# A helical minibinder against TsaE

The target was the tRNA threonylcarbamoyladenosine biosynthesis protein TsaE from Bacteroidota.

Target sequence: MKALLYLSGMEMEFDLAGLDAIAQSLWQQYSHKSVWAFYAPMGSGKTTLIAALCRVIGCQDAVSSPTFSIINEYLLQNGSSLYHMDWYRLKGVEDAIEAGVQDLLERKNALVFIEWPELAEDLLNNEVLRIHLEWRGPETRYIKVS

Starting binder sequence: GLREEYRRVLEERSAFLAEFSAFYADMERFYLRVQGTGRESEPASQREAERYRQEYAARLERLFRYAARLRELRRRIAAEQ

Backbone model:
């Protein structure tokens, strides 16, 4: 019986005051995932969550090597890199290809955070960690991970 | 064939993305307004936020269906080689 596997993903309401604890739990549970896609409309707390994740992971100063102004590189304390992409200005898959997005998605030993994955969703496979963050009130948020 | 269907689905997804972008901009304006006026706790604001959540989820599900179809078509096209 594999019923417990359907409940393995994080799904809960939480207070913004607990955001750092959420970030710690996400990293502890999903650090094996190399690509993280954030489905998080404005007002959901996405920027604060990503900042908390960077603190947990140990992000250092930006190295900043933009290919098309949509890819930012940050050094991690362990010497590897986090690539933070914001796909907000993409018009489609063609823009992502011109920016070199596919190479990063396929690169071994790269950690990748994607904001606005909606704009080129068909580049993402089933191994991507999908984080949904929603506003539920002034201090309450909802997170679902799959 | 498969390449013609792939191109058709891409065009449909492109049209849907334009509509999704307009909806998303409307949703962003809503959140900026309630935050800017301090009305986040009002029941009317919470009802409107719930409507936006439901509409966003429905559009995102459509987007996932387009993405799944495009991935399948790419796989099948590659298999013909």
């Amino acid at each position: 019986m594999k019923a417990l596997l359907y409940l393995s993903g994080m799904e809960m309401e939480f207070d913004l005051a607990g955001l750092d604890a959420i970030a710690q739990s996400l990293w502890q549970q999903y650090s094996h995932k190399s690509v993280w896609a954030f489905y998080a409309p404005m007002g959901s707390g996405k920027t604060t969550l990503i900042a908390a994740l960077c603190r947990v992971i140990g992000c250092q100063d930006a190295v900043s090597s933009p290919t098309f102004s949509i890819i930012n590189e940050y050094l991690l304390q362990n010497g590897s890199s986090l690539y933070h992409m914001d796909w907000y200005r993409l018009k489609g898959v063609e823009d992502a290809i011109e920016a070199g997005v596919q190479d990063l998605l396929e690169r071994k030993n790269a950690l990748v955070f994607i904001e606005w994955p909606e704009l080129a969703e068909d580049l993402l496979n089933n191994e991507v960690l999908r984080i949904h963050l929603e506003w539920r009130g002034p201090e309450t948020r909802y997170i679902k991970v799959s | 064939g498969l390449r013609e269907e792939y191109r058709r689905v891409l065009e449909e997804r492109s049209a849907f993305l334009a509509e999704f972008s307009a909806f998303y901009a409307d949703m962003e304006r809503f959140y900026l307004r309630v935050q800017g006026t301090g009305r986040e706790s009002e029941p009317a604001s919470q009802r409107e936020a719930e409507r936006y959540r439901q509409e966003y989820a429905a559009r995102l599900e459509r987007l996932f269906r387009y993405a799944a179809r495009l991935r399948e078509l790419r796989r099948r096209i590659a298999a013909e080689q």

All structures and effects on binding were predicted by computation, and none was measured.

## Around target W135 and E134

The first mutant, V34→M in binder helix 1, ranked far higher than the starting design. Valine had made no steady contact with the target, whereas methionine packed against target W135. The longer, flexible side chain probably reached an indole ring that valine could not. In helix 2, binder R71 also gained a hydrogen bond to the backbone of target E121. This mutant became the parent sequence.

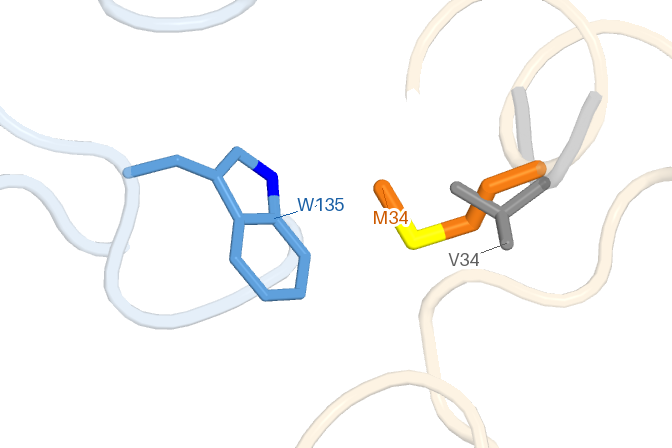
V34→M beside target W135, with the old side chain in gray, the new one in orange and the target residue in blue. Only one of the repeated predictions is pictured each time, with dashes for its possible hydrogen bonds; the description keeps to bonds found in a majority of the models.

Combining Q35→F, R53→S and A67→G left the ranking about level, and the parent sequence was kept. Where glutamine had only grazed target G43, F35 lay against both G43 and W135. S53 replaced arginine's salt bridge to target E134 with a hydrogen bond, and G67 gave up alanine's packing against target E121 and D122. The added aromatic contact may have offset these losses.

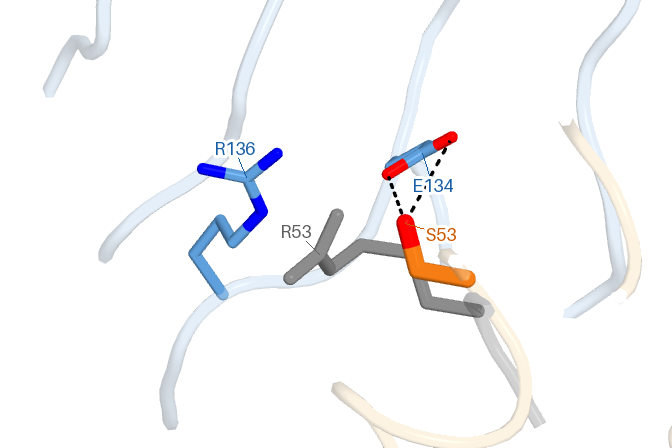
R53→S with target E134 and R136.

## Helix 2 along target E121 and D122

A mutant carrying E28→P, M34→L and A67→F ranked far lower and could not be placed reliably on the target. In the parent sequence, E28 had touched target M42 and Y88, M34 had met target W135, and A67 had sat against target E121 and D122. Proline could have distorted helix 1, and phenylalanine could have crowded helix 2, but their effects were not separated.

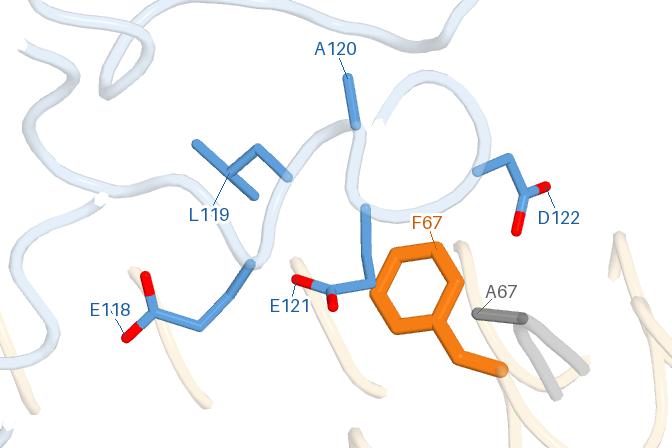
A67→F beside the target stretch from E118 to D122.

On its own, A67→G ranked far below the parent sequence. Glycine kept only a glancing contact with target D122, and binder L63 and R71 both lost their contacts with target E121. Alanine's methyl group probably seated this part of the binder, and its greater preference for helices may also have helped.

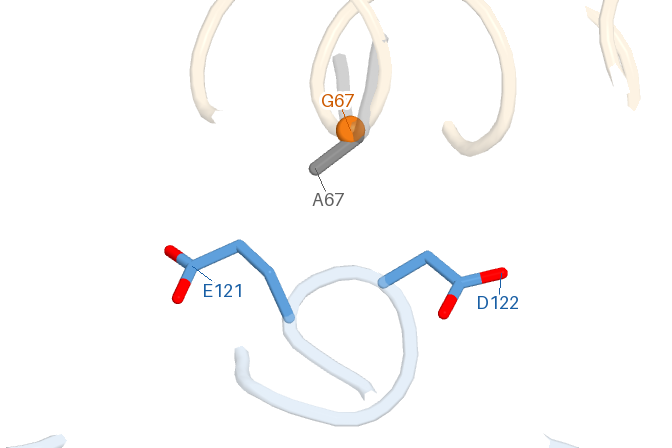
A67→G with target E121 and D122.

Enlarging the same residue, A67→L, also gave a much lower rank. Alanine had fitted against target E121 and D122, but with leucine no dependable bound arrangement emerged. Taken with the glycine result, this suggested a close approach with room for a methyl group and little more.

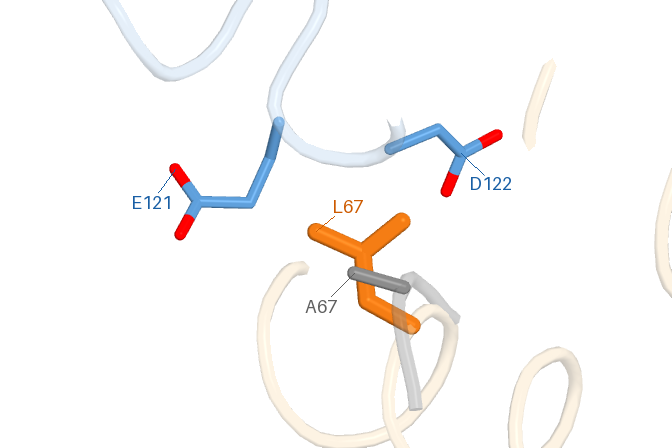
A67→L with target E121 and D122.

The mutations M27→Q, M34→A and F64→Y together ranked far lower, leaving the binding geometry uncertain. Glutamine put a polar amide where methionine had touched target P41, and alanine was presumably too short to reach target W135. Tyrosine added a hydroxyl to a ring that had rested on target Y39 and E121. Any of the three could have contributed.

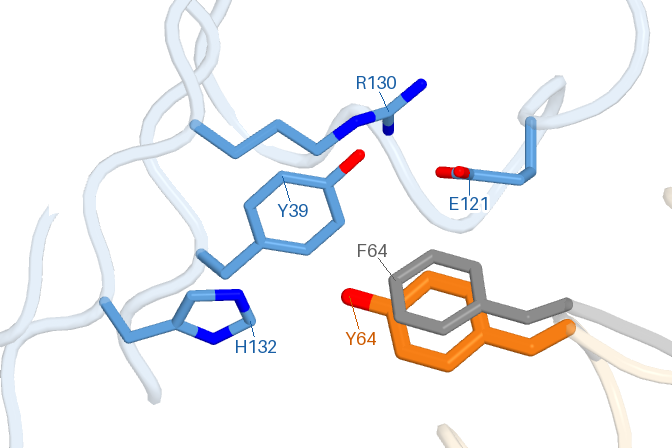
F64→Y among target Y39, E121, R130 and H132.

## The target's M42 loop and E134 strand

With L32→F, R53→E and L70→Y, the design ranked much lower. F32 lost leucine's contact with target M42, while Y70 still met target D122. E53 formed a hydrogen bond to the backbone of target W135, but it set a negative charge beside target E134, arginine's former salt-bridge partner. Repulsion there was a plausible part of the cost.

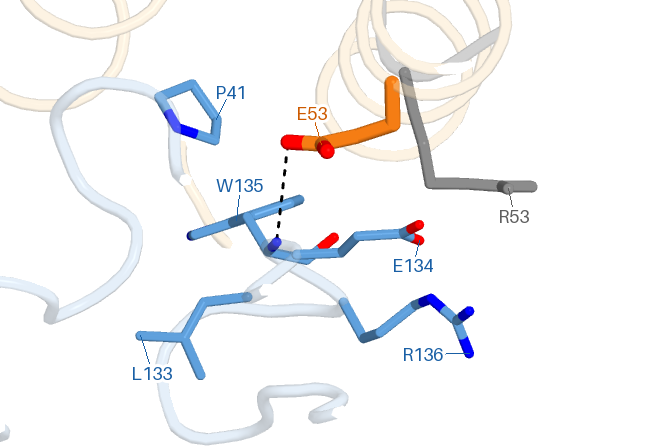
R53→E with target P41 and residues L133 to R136.

The combination of E28→L, S41→M and F64→Y fell far lower in rank and yielded no trustworthy complex. Leucine could not reproduce the hydrogen bond from E28 to target Y88, whereas S41, in the binder's loop, had only skimmed target P138. Both mutants containing F64→Y had now fared badly, which cast suspicion on the hydroxyl without isolating it.

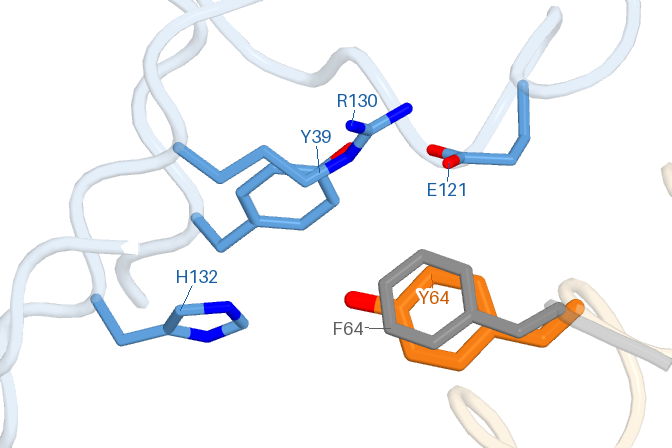
F64→Y near target Y39, E121, R130 and H132.

R53→S alone ranked far lower. Arginine had lain along target E134 and R136 and paired with the charge of E134, which serine scarcely reached. Those contacts apparently outweighed any repulsion between the two arginines. Because R53→S and A67→G were each costly alone, yet tolerated together alongside Q35→F, the phenylalanine had probably compensated for them.

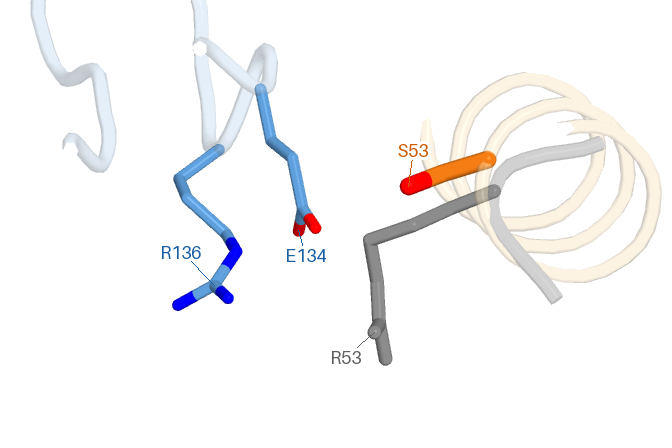
R53→S beside target E134 and R136.

## Target backbone contacts and the surface around P41

A mutant with L32→I, Q46→H and R71→K ranked lower than the parent sequence. I32 and H46 preserved packing against target M42 and W135, respectively. K71, however, lost arginine's hydrogen bonds to the backbone of target E121 and L124. A broad guanidinium group can bridge separate carbonyls more readily than lysine's single amine, so conserving the charge may not have been enough.

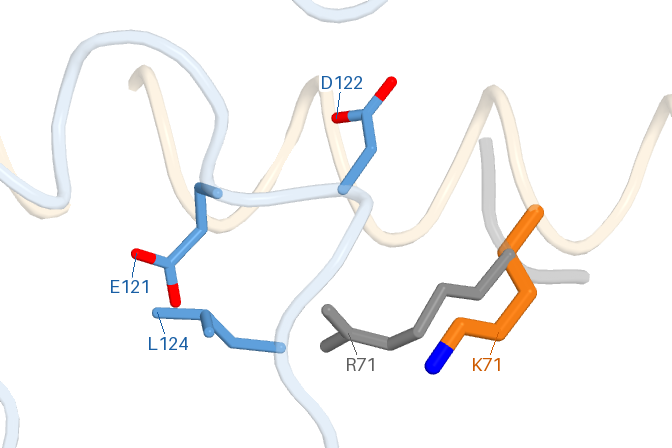
R71→K with target E121, D122 and L124.

Y31→R, M34→A, R53→H and Y56→H, made together, also ranked lower. R31 still touched target W135 but exchanged target M42 for G43, and A34 lost contact altogether. Both histidines hydrogen-bonded to target E134, in place of the R53 salt bridge and the bond from Y56 to target E118. Although H53 reached target W135, binder E40 and Q46 no longer did, so thinner coverage of that ring may have mattered.

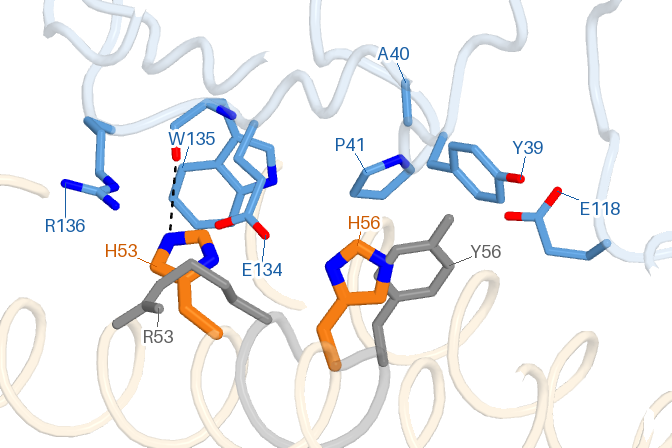
R53→H and Y56→H with target residues including P41, E118, E134 and W135.

A far lower rank followed the mutations L17→V, M27→L, Q46→S and R53→M. V17 and L27 retained their respective target partners, L119 and P41. S46 no longer reached target W135, and M53 left target E134 and R136 for P41. The missing salt bridge and reduced packing around the tryptophan were the likeliest causes.

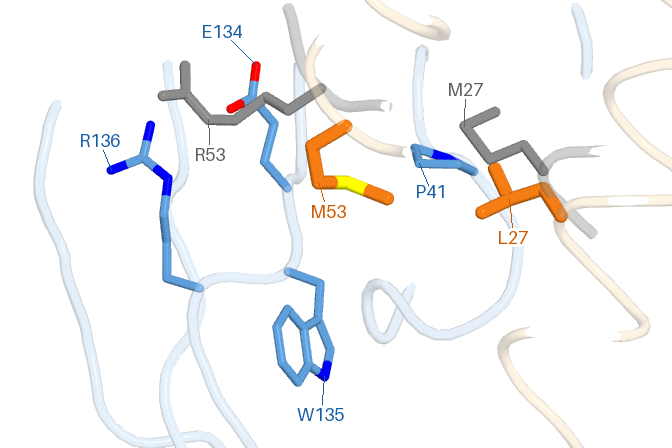
R53→M and M27→L with target P41, E134, W135 and R136.

The single mutation Y56→L ranked far lower, and its position on the target was unresolved. Tyrosine had packed against target P41 while donating a hydrogen bond to target E118. Aromatic faces pair well with proline rings, and leucine offered neither that face nor the hydroxyl. This mutant could not show which loss mattered more.

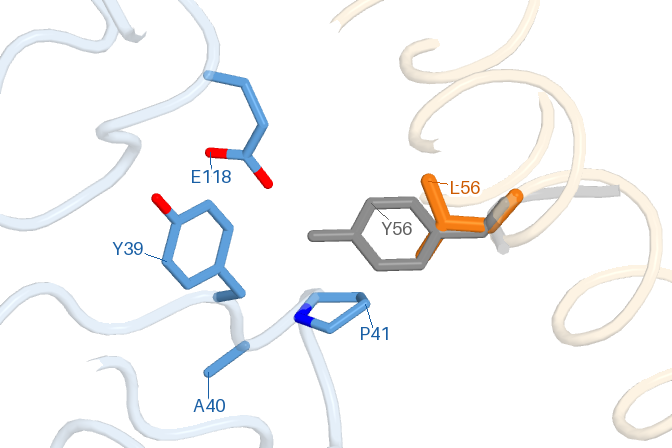
Y56→L laid onto the pose of the parent sequence, with target Y39, A40, P41 and E118.

## The two ends of the interface

The mutant bearing Y31→M, Q35→N, R71→N and R74→D ranked much lower, with no credible docked structure. At one end, it removed the ring that had contacted target M42 and W135 and shortened the side chain near target G43. At the other, it removed the arginine that had bonded to the target backbone and reversed the charge that had paired with target D122. An aspartate would be expected to repel that acidic patch.

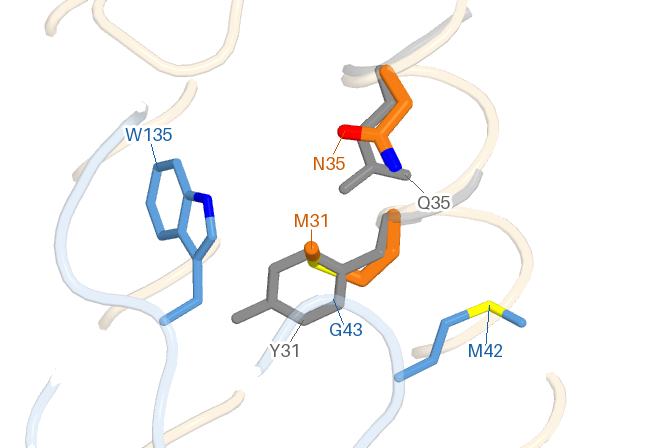
Y31→M and Q35→N laid onto the pose of the parent sequence, with target M42, G43 and W135.

## The face of helix 1

Together, S21→Y, Y24→V and L63→P ranked far lower. Serine had hardly touched target W116, whereas Y21 hydrogen-bonded to the backbone of target Y88 and L90 and packed against target Y88 and L119. Against these gains, V24 lost target P41 and P63 lost target E121. Proline also lacks the amide hydrogen needed within a helix, so strain in helix 2 may have outweighed the new contacts.

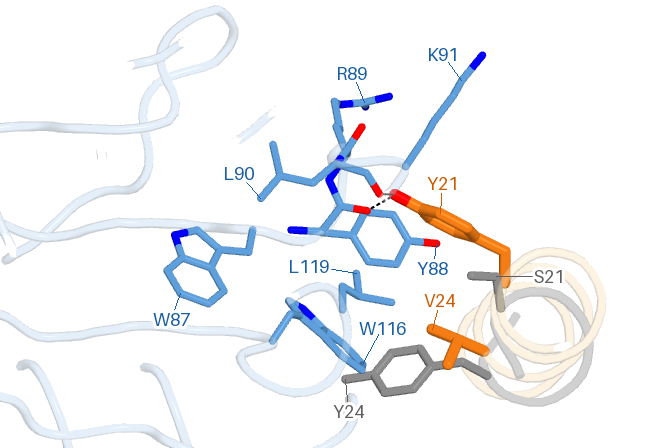
Y24→V and S21→Y with target residues including Y88, L90, W116 and L119.

The set R13→Y, M27→I, E40→M and R53→Y ranked below the parent sequence. Both tyrosines made hydrogen bonds and packing contacts, but at the expense of salt bridges, Y13 at target D122 and Y53 at target E134. I27 stayed on target P41, M40 lost target P138, and binder M34 came away from target W135. Neutral contacts may have been poor substitutes for charge pairing on this acidic surface.

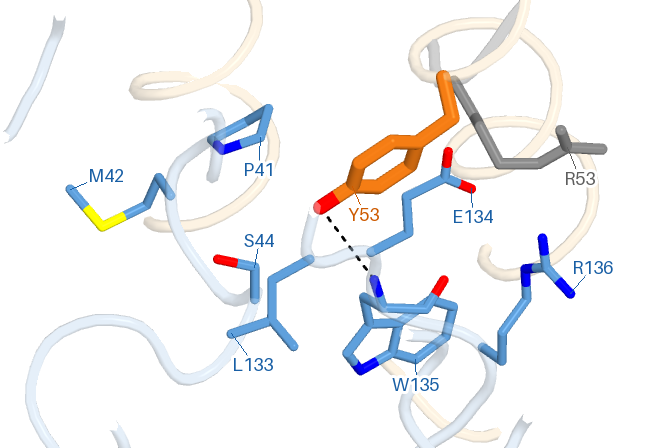
R53→Y with target residues including P41, E134, W135 and R136.

## Packing at target W135 and E118

With S14→N, Q46→L and R59→H, the mutant ranked higher and became the parent sequence. Positions 14 and 59 had no steady target contact before or after, and L46 packed against target W135 as glutamine had done. Leucine's nonpolar surface may have suited the indole better, but the contacts alone did not explain the gain, and no mutation was tested singly.

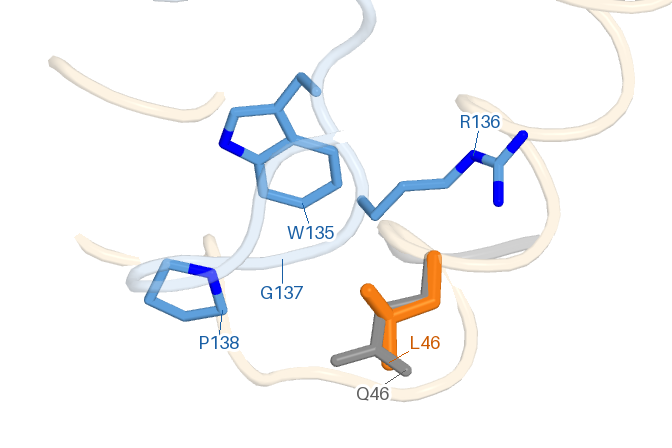
Q46→L beside target W135, R136, G137 and P138.

L46→F, F64→N, R71→H and R74→N in combination ranked far lower than this new parent sequence, and no binding mode could be assigned with confidence. Phenylalanine added bulk beside target W135, while N64 removed the ring that had covered target Y39 and E121. The mutant also lacked two arginines that had bonded to target E121, D122 and L124, so several anchors were probably disturbed at once.

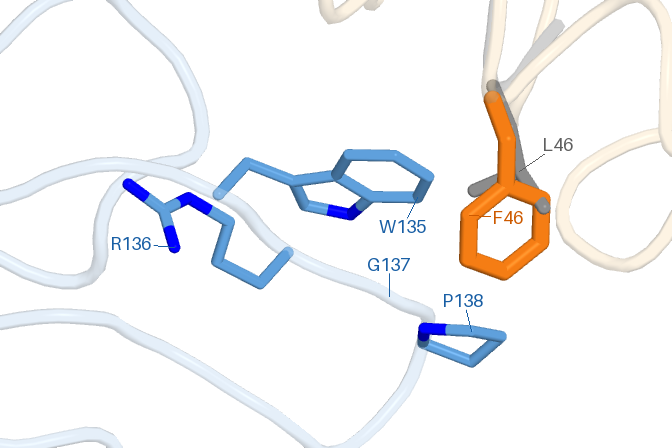
L46→F beside target W135, R136, G137 and P138.

A mutant combining F20→Y, Q35→F, S41→G and Y66→F ranked higher and was retained. Y20 kept phenylalanine's packing against target E118, added a hydrogen bond to it and also touched target L119. F35 again turned a marginal contact into packing against target G43 and W135. G41, like serine, only brushed target P138, and position 66 still had no steady contact. The rings at 20 and 35 were the likeliest contributors, although neither was isolated.

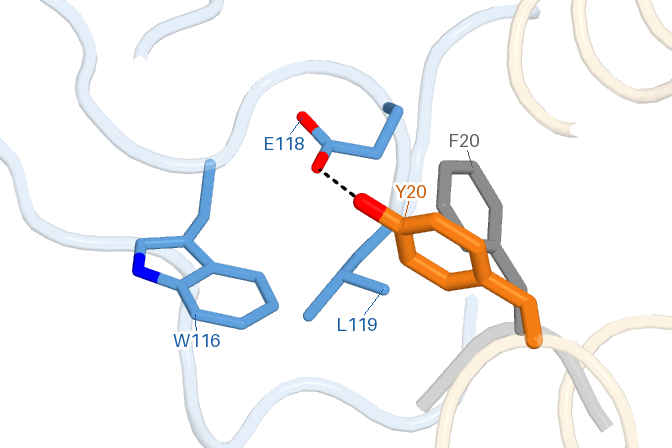
F20→Y with target W116, E118 and L119.

## The interface as a whole

That mutant was the best design overall, ranking far higher than the start with a confidently predicted interface. It carried S14→N, F20→Y, V34→M, Q35→F, S41→G, Q46→L, R59→H and Y66→F.

Final binder sequence: GLREEYRRVLEERNAFLAEYSAFYADMERFYLRMFGTGREGEPASLREAERYRQEYAAHLERLFRFAARLRELRRRIAAEQ

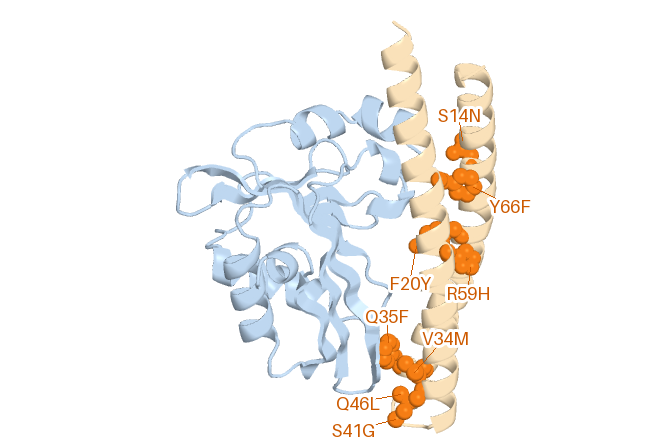
The final complex, with the target in pale blue, the binder in pale orange and side chains that differ from the start as orange spheres.

The predictions favored a binder that surrounded target W135 with nonpolar and aromatic side chains: Y31, M34, F35, L46 and A49. Methionine at 34 had the clearest support, as the only single mutation to raise the rank. Across the middle of the interface, they favored tyrosine at binder position 56 against target P41 and, less certainly, tyrosine at 20 against target E118 and phenylalanine at 64 against target Y39.

At the target's acidic patches, the preferred designs kept arginines. Binder R53 paired with target E134, binder R13 and R74 paired with target D122, and binder R71 bridged the backbone of target E121 and L124. Of these, only R53 was tested alone. Binder position 67 was best served by alanine, small enough to fit yet still able to pack.

The predictions argued against glycine or bulky residues at 67, serine at 53 and leucine at 56. On the weaker evidence of combined mutations, they also disfavored proline within either helix, acidic side chains facing target E134 or D122, and shortening the side chains around target W135.